Nanobody mutations against a DUF971 domain-containing protein

The surface the binder covers is a patch of beta strands, with adjoining loops and a little helix, on a DUF971 domain-containing protein from Hyphomicrobiales. The binder is a nanobody (VHH), numbered sequentially along its chain rather than by an antibody scheme. All structures and outcomes here are computed, and none has been measured.

Target sequence, possibly one domain of the protein: MTPLQLTLKPERRTLAITWDGGDISLIPASVLRRRSRDAEVLRASLDGRDENFDNVQVADIEPIGSYGIRLVFSDGHDRGIYPWQYLREIADSLA

Starting nanobody: QVQLQESGGGLVQAGDSLRLSCAASGRTFSSGSMGWFRQAPGKEREFVAGILWIDGSTHYADFVKGRFTISRDNVKNTVYLQMNSLKPEDTAVYYCAASIISIDKPTERLYNYWGQGTQVTVSS

This is the structural model for those sequences.
Amino acid sequence: MTPLQLTLKPERRTLAITWDGGDISLIPASVLRRRSRDAEVLRASLDGRDENFDNVQVADIEPIGSYGIRLVFSDGHDRGIYPWQYLREIADSLA
Amino acid sequence: QVQLQESGGGLVQAGDSLRLSCAASGRTFSSGSMGWFRQAPGKEREFVAGILWIDGSTHYADFVKGRFTISRDNVKNTVYLQMNSLKPEDTAVYYCAASIISIDKPTERLYNYWGQGTQVTVSS
């Protein structure tokens, strides 16, 4: 599933995704940051470390080919890649 | 697949106006954003103006606000940049760009479709 549009809400704390068919998902930046599929994030999760990302913002968005985005966060994390399918899974988990 | 084609550049005198056009082919840009960037010799490419396709809202760099107007024609799948009161420092190659991503302070990384550029030269 490919989104029609992605936007950042004011203060860059929420990613809004308009999907094919017009429905809109709102994903907090903290959730995106916590669920980054970077190796260091996965290792911290496996070690039982639960970090607080409540204040994190999305500093930048970069398209990755035709299949997803990379997010840059205000805490310096820049290795998280989010295919469209994964963004949909995250959005569905919040509903 | 998207192709962007700029036109309307040229040589003008300070104080003149120019209208740049950017025609999109391959698909419509009924969502996301389009914009104009420029690059003067020896400088980094910089944002000029952008428009969100879905509602037509616009954004301008501070240095061009009030002199340039971005607009769109949904039927022609075309975006325009009306440039008034041109100054020699506006001399640059102007690039049209597009993305499926909309953000209130767009960066060059946002845009993944680019035209080849059109030269604007403003003589004193």

The starting design, which has no reliably modelled position on the target, is the initial best design so far. Each round mutates the best design so far and is compared with it.

Round 1 places Ile101Tyr in the binder's CDR3 loop, and the variant is predicted to underperform the starting design. A branched hydrocarbon becomes a larger aromatic ring with a hydroxyl. Neither version docks convincingly, so contacts cannot explain the result.

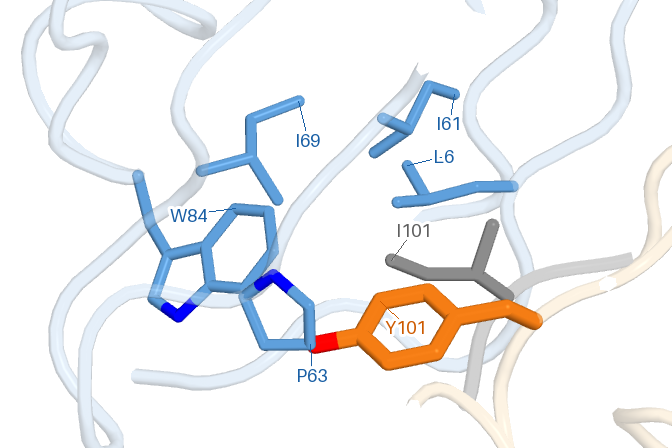
Ile101Tyr is shown with target Leu6, Ile61, Pro63, Ile69 and Trp84, with the old side chain gray, the new one orange and target residues blue. These views use one predicted model apiece and draw its polar contacts as dashes; the text follows the consensus of the predictions, so the two can differ.

Round 2 tests Ile100Ser, also in CDR3, and the computed verdict is detrimental. Serine gives up most of isoleucine's nonpolar surface, but the placement stays uncertain and no particular contact can be blamed.

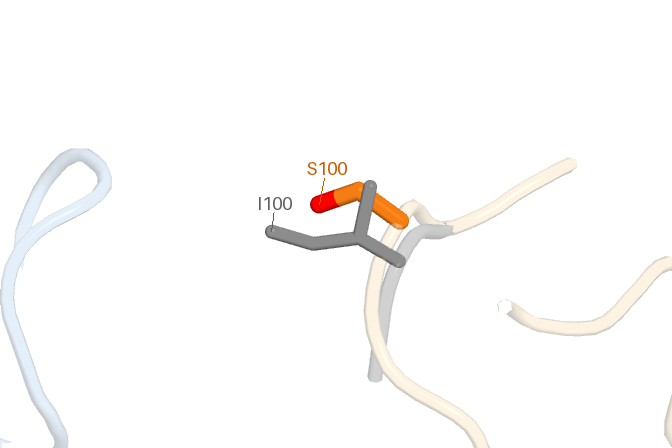
Ile100Ser is shown with the old binder laid onto the new pose and no target residue near enough to draw.

In round 3, Lys105Gln gives a predicted loss of affinity. It replaces a positive charge in CDR3 with a neutral amide. Again there is no dependable complex from which to read a cause.

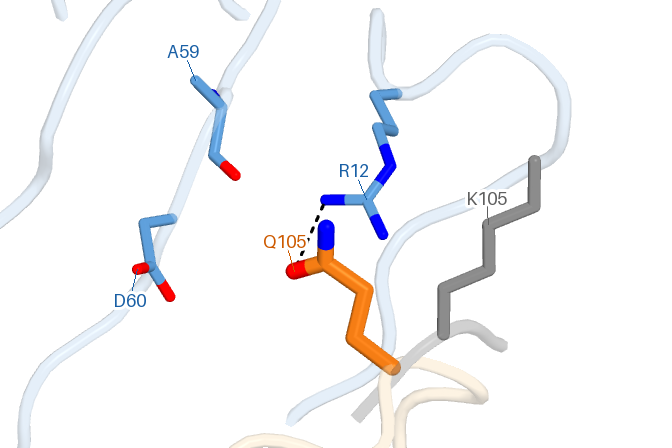
Lys105Gln is shown with target Arg12, Ala59 and Asp60.

Round 4 pairs Ile100Glu with Ile101Leu, and the change seems to hurt predicted binding. One hydrophobic side chain becomes an acid and its neighbour changes shape. The binder still does not settle, and the two effects cannot be separated.

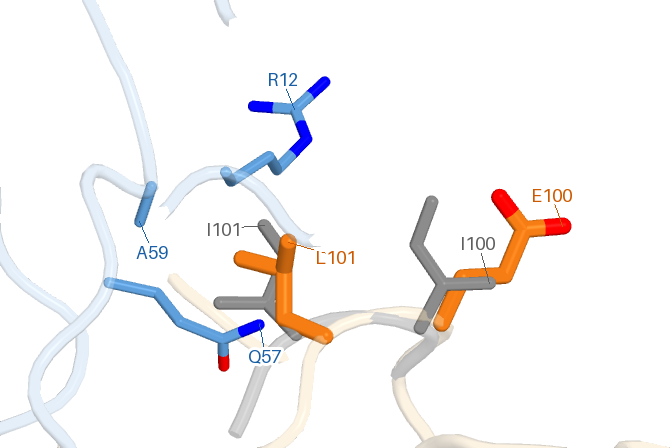
Ile100Glu and Ile101Leu are shown with target Arg12, Gln57 and Ala59, the old binder laid onto the new pose.

In round 5, the modelled interface for Ile101Asp with Asn112Thr is likely worse than the starting one. CDR3 gains a negative charge and trades an amide for a branched alcohol, with no trustworthy docking to show which matters. The starting design remains the best design so far.

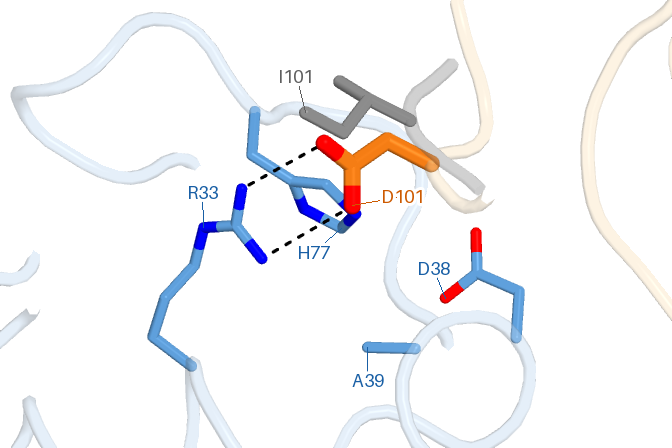
Ile101Asp is shown with target Arg33, Asp38, Ala39 and His77, the old binder laid onto the new pose.

With Leu110Thr and Tyr111Phe in place in round 6, the binder is predicted to outbind the starting design by a wide margin. It now takes up a defined position, yet these CDR3 residues contribute little directly: Thr110 only grazes target Asp60, Ile61 and Pro63, and Phe111 makes no consistent contact. A smaller side chain at 110 or the missing hydroxyl at 111 may let the loop adopt a shape that fits, but neither mutation is tested alone. Both are carried forward.

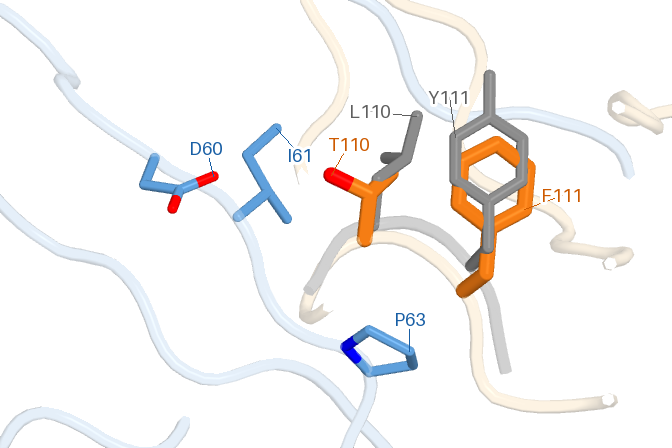
Leu110Thr and Tyr111Phe are shown with target Asp60, Ile61 and Pro63.

Round 7 tests Ile101Leu with Arg109Ala, and the computed verdict is detrimental. Binder Ile101 rests against target Ile61 and Pro63, whereas leucine meets Pro63, Ile69 and Trp84. Binder Arg109, also in CDR3, forms a salt bridge with target Asp60 and lies against Glu62, although it is close to the like-charged Arg70. Alanine only brushes Ile61, Glu62 and Pro63.

The binder also shifts. Its Ile100 loses both packing and a backbone hydrogen bond with target Leu6, and its Ser31 loses a hydrogen bond to the backbone of target Leu4. New packing by binder Ile100 on Pro63, and by Ile103 on Leu6 and Ile61, apparently does not compensate. Either mutation could be responsible.

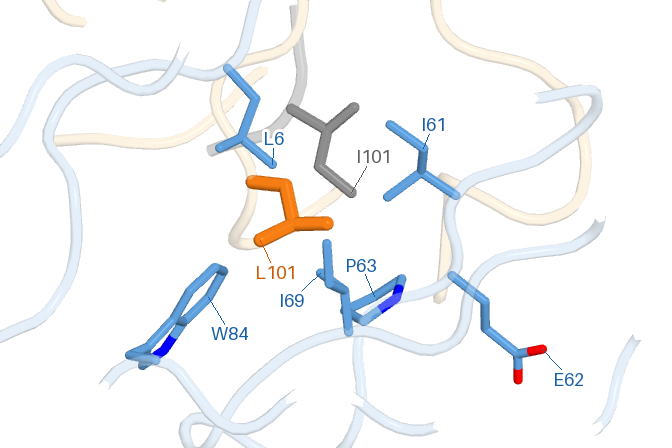
Ile101Leu is shown with target Leu6, Ile61, Glu62, Pro63, Ile69 and Trp84.

In round 8, Ile100Ser with Ile101Phe gives a large predicted loss of affinity. In the best design so far, binder Ile100 sits against target Leu6 and Trp84 and bonds backbone to backbone with Leu6, while Ile101 covers Ile61 and Pro63. The variant no longer docks reliably. Serine may leave a nonpolar surface uncovered, phenylalanine may be too bulky, or both.

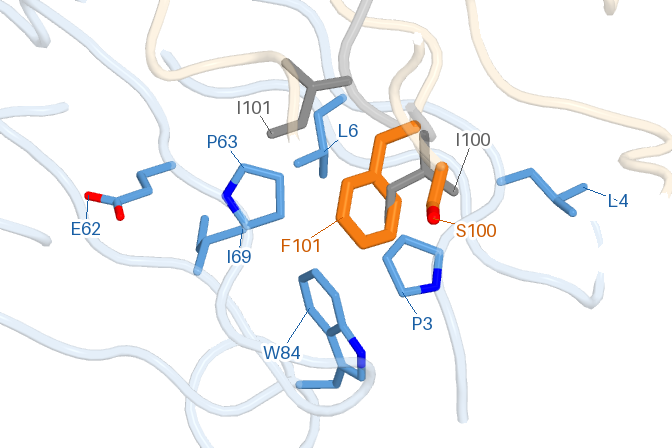
Ile100Ser and Ile101Phe are shown with target Leu4, Leu6, Pro63, Ile69 and Trp84.

Round 9 makes Ile101Trp alone, which seems to hurt predicted binding badly. Isoleucine's fit against target Ile61 and Pro63 gives way to an uncertain placement of the whole binder. Tryptophan offers more nonpolar surface, so the likely problem is its size or shape.

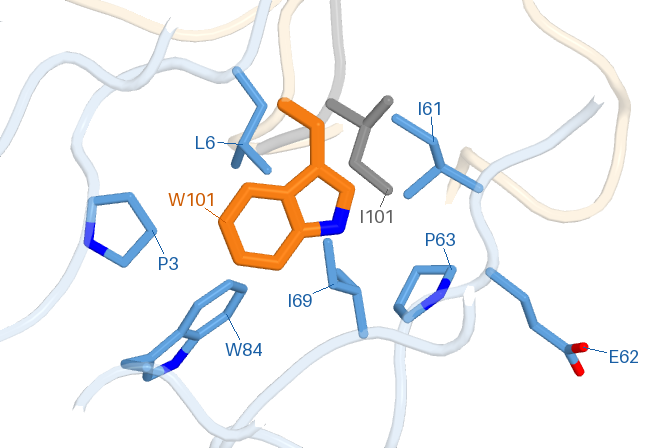
Ile101Trp is shown with target Leu6, Ile61, Pro63, Ile69 and Trp84.

In round 10, the modelled interface for Thr107Arg is likely better than that of the best design so far. Threonine at this CDR3 position scarcely reaches target Asp60, while arginine forms a salt bridge with it. A long, positive side chain plausibly suits this acidic spot through both reach and charge. Arg107 joins Thr110 and Phe111 in the best design so far.

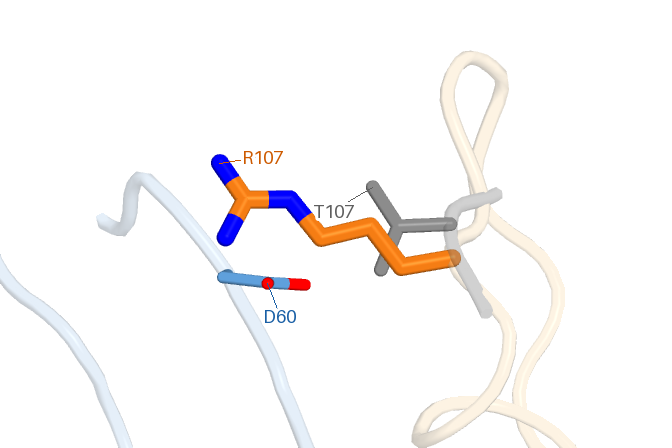
Thr107Arg is shown with target Asp60.

With Ser102Thr in place in round 11, the binder is predicted to underperform the best design so far. Ser102, in CDR3, hydrogen-bonds to and packs against target Gln5, and makes backbone hydrogen bonds with Leu6 and Thr7. Threonine keeps the Leu6 bond, adds a backbone bond with Leu8 and leans on Thr7, but loses the Gln5 contacts and the Thr7 bond. Binder Ile101 also loses contact with target Glu62. The extra methyl group may nudge the loop along the target strand, so a hydroxyl alone seems insufficient.

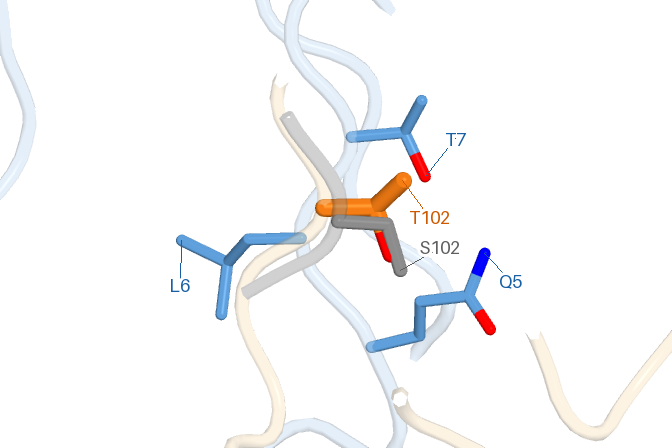
Ser102Thr is shown with target Gln5, Leu6 and Thr7.

Round 12 tests Ser102Gly with Arg107Asn, and the computed verdict is strongly detrimental. Glycine retains only the backbone bond with target Leu6, and asparagine reduces the Asp60 salt bridge to a hydrogen bond. Elsewhere, binder Asp104 loses its salt bridge with target Arg12, and Ile101 leaves Glu62. Weaker polar anchoring and a more flexible loop could both contribute, in unknown shares.

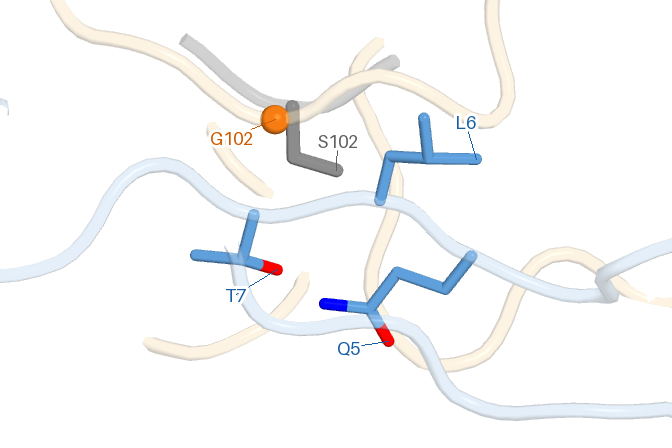
Ser102Gly is shown with target Gln5, Leu6 and Thr7.

In round 13, Ile100Tyr with Thr110Met gives a large predicted loss of affinity. Tyrosine keeps isoleucine's contacts with target Leu6 and Trp84, including the backbone bond, but exchanges Pro3 and Leu4 for Thr2 and Pro63. Binder Ile101 gains Leu6 and loses Glu62. Methionine, like threonine, only skims Asp60, Ile61 and Pro63. The contacts suggest a poorly fitting ring at 100, although position 110 could again be acting through loop shape.

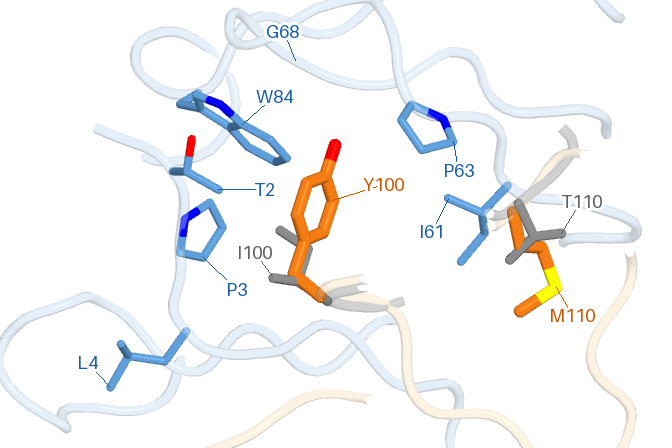
Ile100Tyr and Thr110Met are shown with target Thr2, Pro3, Leu4, Ile61, Pro63 and Trp84.

Round 14 combines Ile100Phe with Ser102Ile, and the change seems to hurt predicted binding. Like tyrosine, phenylalanine holds on to target Leu6 and Trp84 and reaches Thr2, while giving up Pro3 and Leu4. Isoleucine at 102 preserves serine's backbone bonds and its packing on Gln5, but has no hydroxyl for the Gln5 hydrogen bond. Binder Ile101 again loses Glu62. Either mutation may account for the decline.

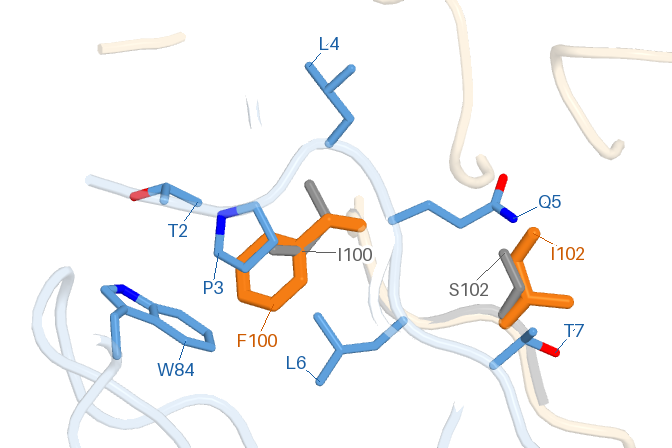
Ile100Phe and Ser102Ile are shown with target Thr2, Pro3, Leu4, Gln5, Leu6, Thr7 and Trp84.

In round 15, the modelled interface for Ile54Asn is likely about equal to that of the best design so far. Isoleucine at this CDR2 position has no lasting contact, and asparagine just brushes target Gln5. So peripheral a site appears to tolerate either chemistry. The round 10 design stays in place.

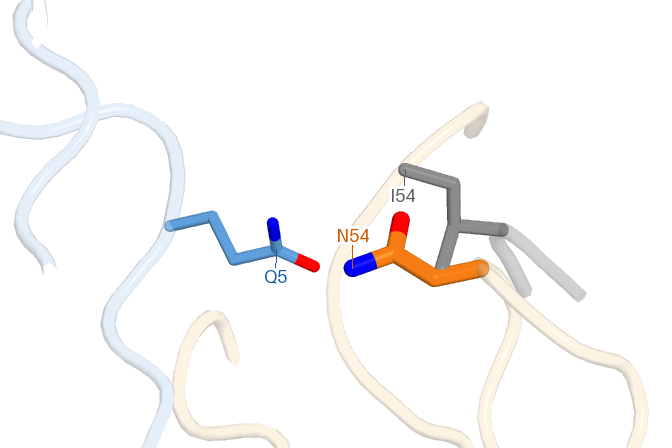
Ile54Asn is shown with target Gln5.

With Ser31Tyr and Ile54Asn in place in round 16, the binder is predicted to outbind the best design so far. Ser31, in CDR1, packs only against target Gln5, whereas tyrosine spreads across Leu4, Gln5 and Thr18. Asn54 again makes only glancing contact with Gln5. Since Ile54Asn alone changes little, the gain probably comes from the broad ring covering more of the strand surface. Both mutations are kept.

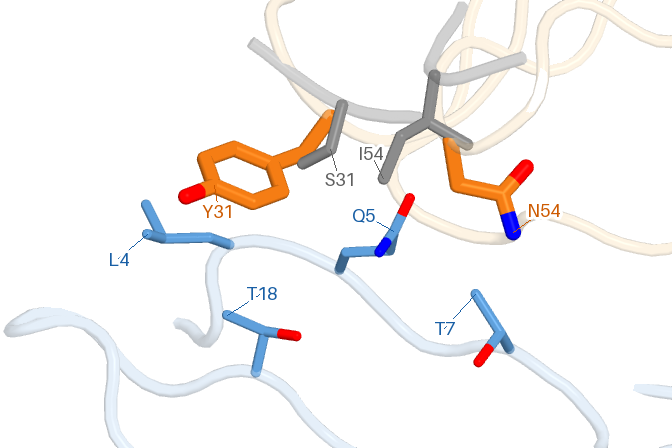
Ser31Tyr and Ile54Asn are shown with target Leu4, Gln5, Thr7 and Thr18.

The round 16 design is the best overall, carrying Ser31Tyr, Ile54Asn, Thr107Arg, Leu110Thr and Tyr111Phe. Its predicted binding is far better than that of the start, though the modelled interface is only moderately certain.

Final nanobody: QVQLQESGGGLVQAGDSLRLSCAASGRTFSYGSMGWFRQAPGKEREFVAGILWNDGSTHYADFVKGRFTISRDNVKNTVYLQMNSLKPEDTAVYYCAASIISIDKPRERTFNYWGQGTQVTVSS

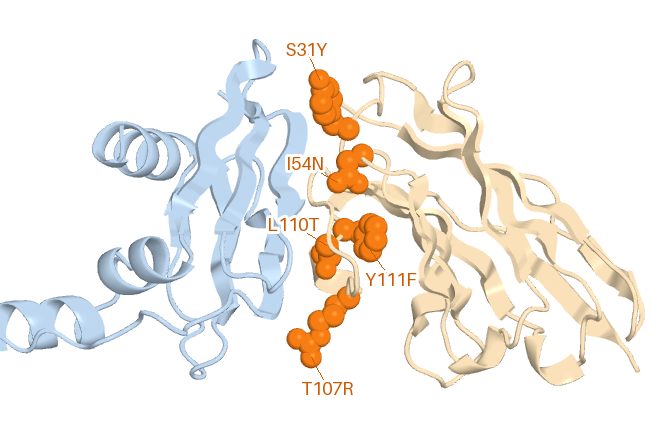
The whole final complex is shown with the target pale blue, the binder pale orange and the side chains that differ from the start as orange spheres.

The predictions favor a CDR3 that lies along the target's N-terminal strand, with binder positions 100 and 102 bonding backbone to backbone with Leu6. They favor compact, branched hydrophobic side chains at its core: Ile100 against target Leu4, Leu6 and Trp84, and Ile101 against Ile61, Glu62 and Pro63. Position 102 does best as serine, small and able to hydrogen-bond to target Gln5. Binder Gly32 also bonds to Gln5 through its backbone, while Ile103 and Asn112 pack on target Leu8 and Pro63, respectively.

Around that core, the predictions favor an aromatic ring at 31, a long positive side chain at 107 for target Asp60, and the Thr110 and Phe111 pair despite its sparse contact. Binder Asp104 pairs with target Arg12, though it is never mutated. Binder Arg109 lies on Glu62 near the like-charged Arg70, and its value is unresolved. Position 54 accepts either residue tried. The changes to avoid are aromatic bulk or polar replacements at 100 and 101, enlarging or removing the side chain at 102, and giving up the charge at 107, bearing in mind that many of these are tested only in pairs.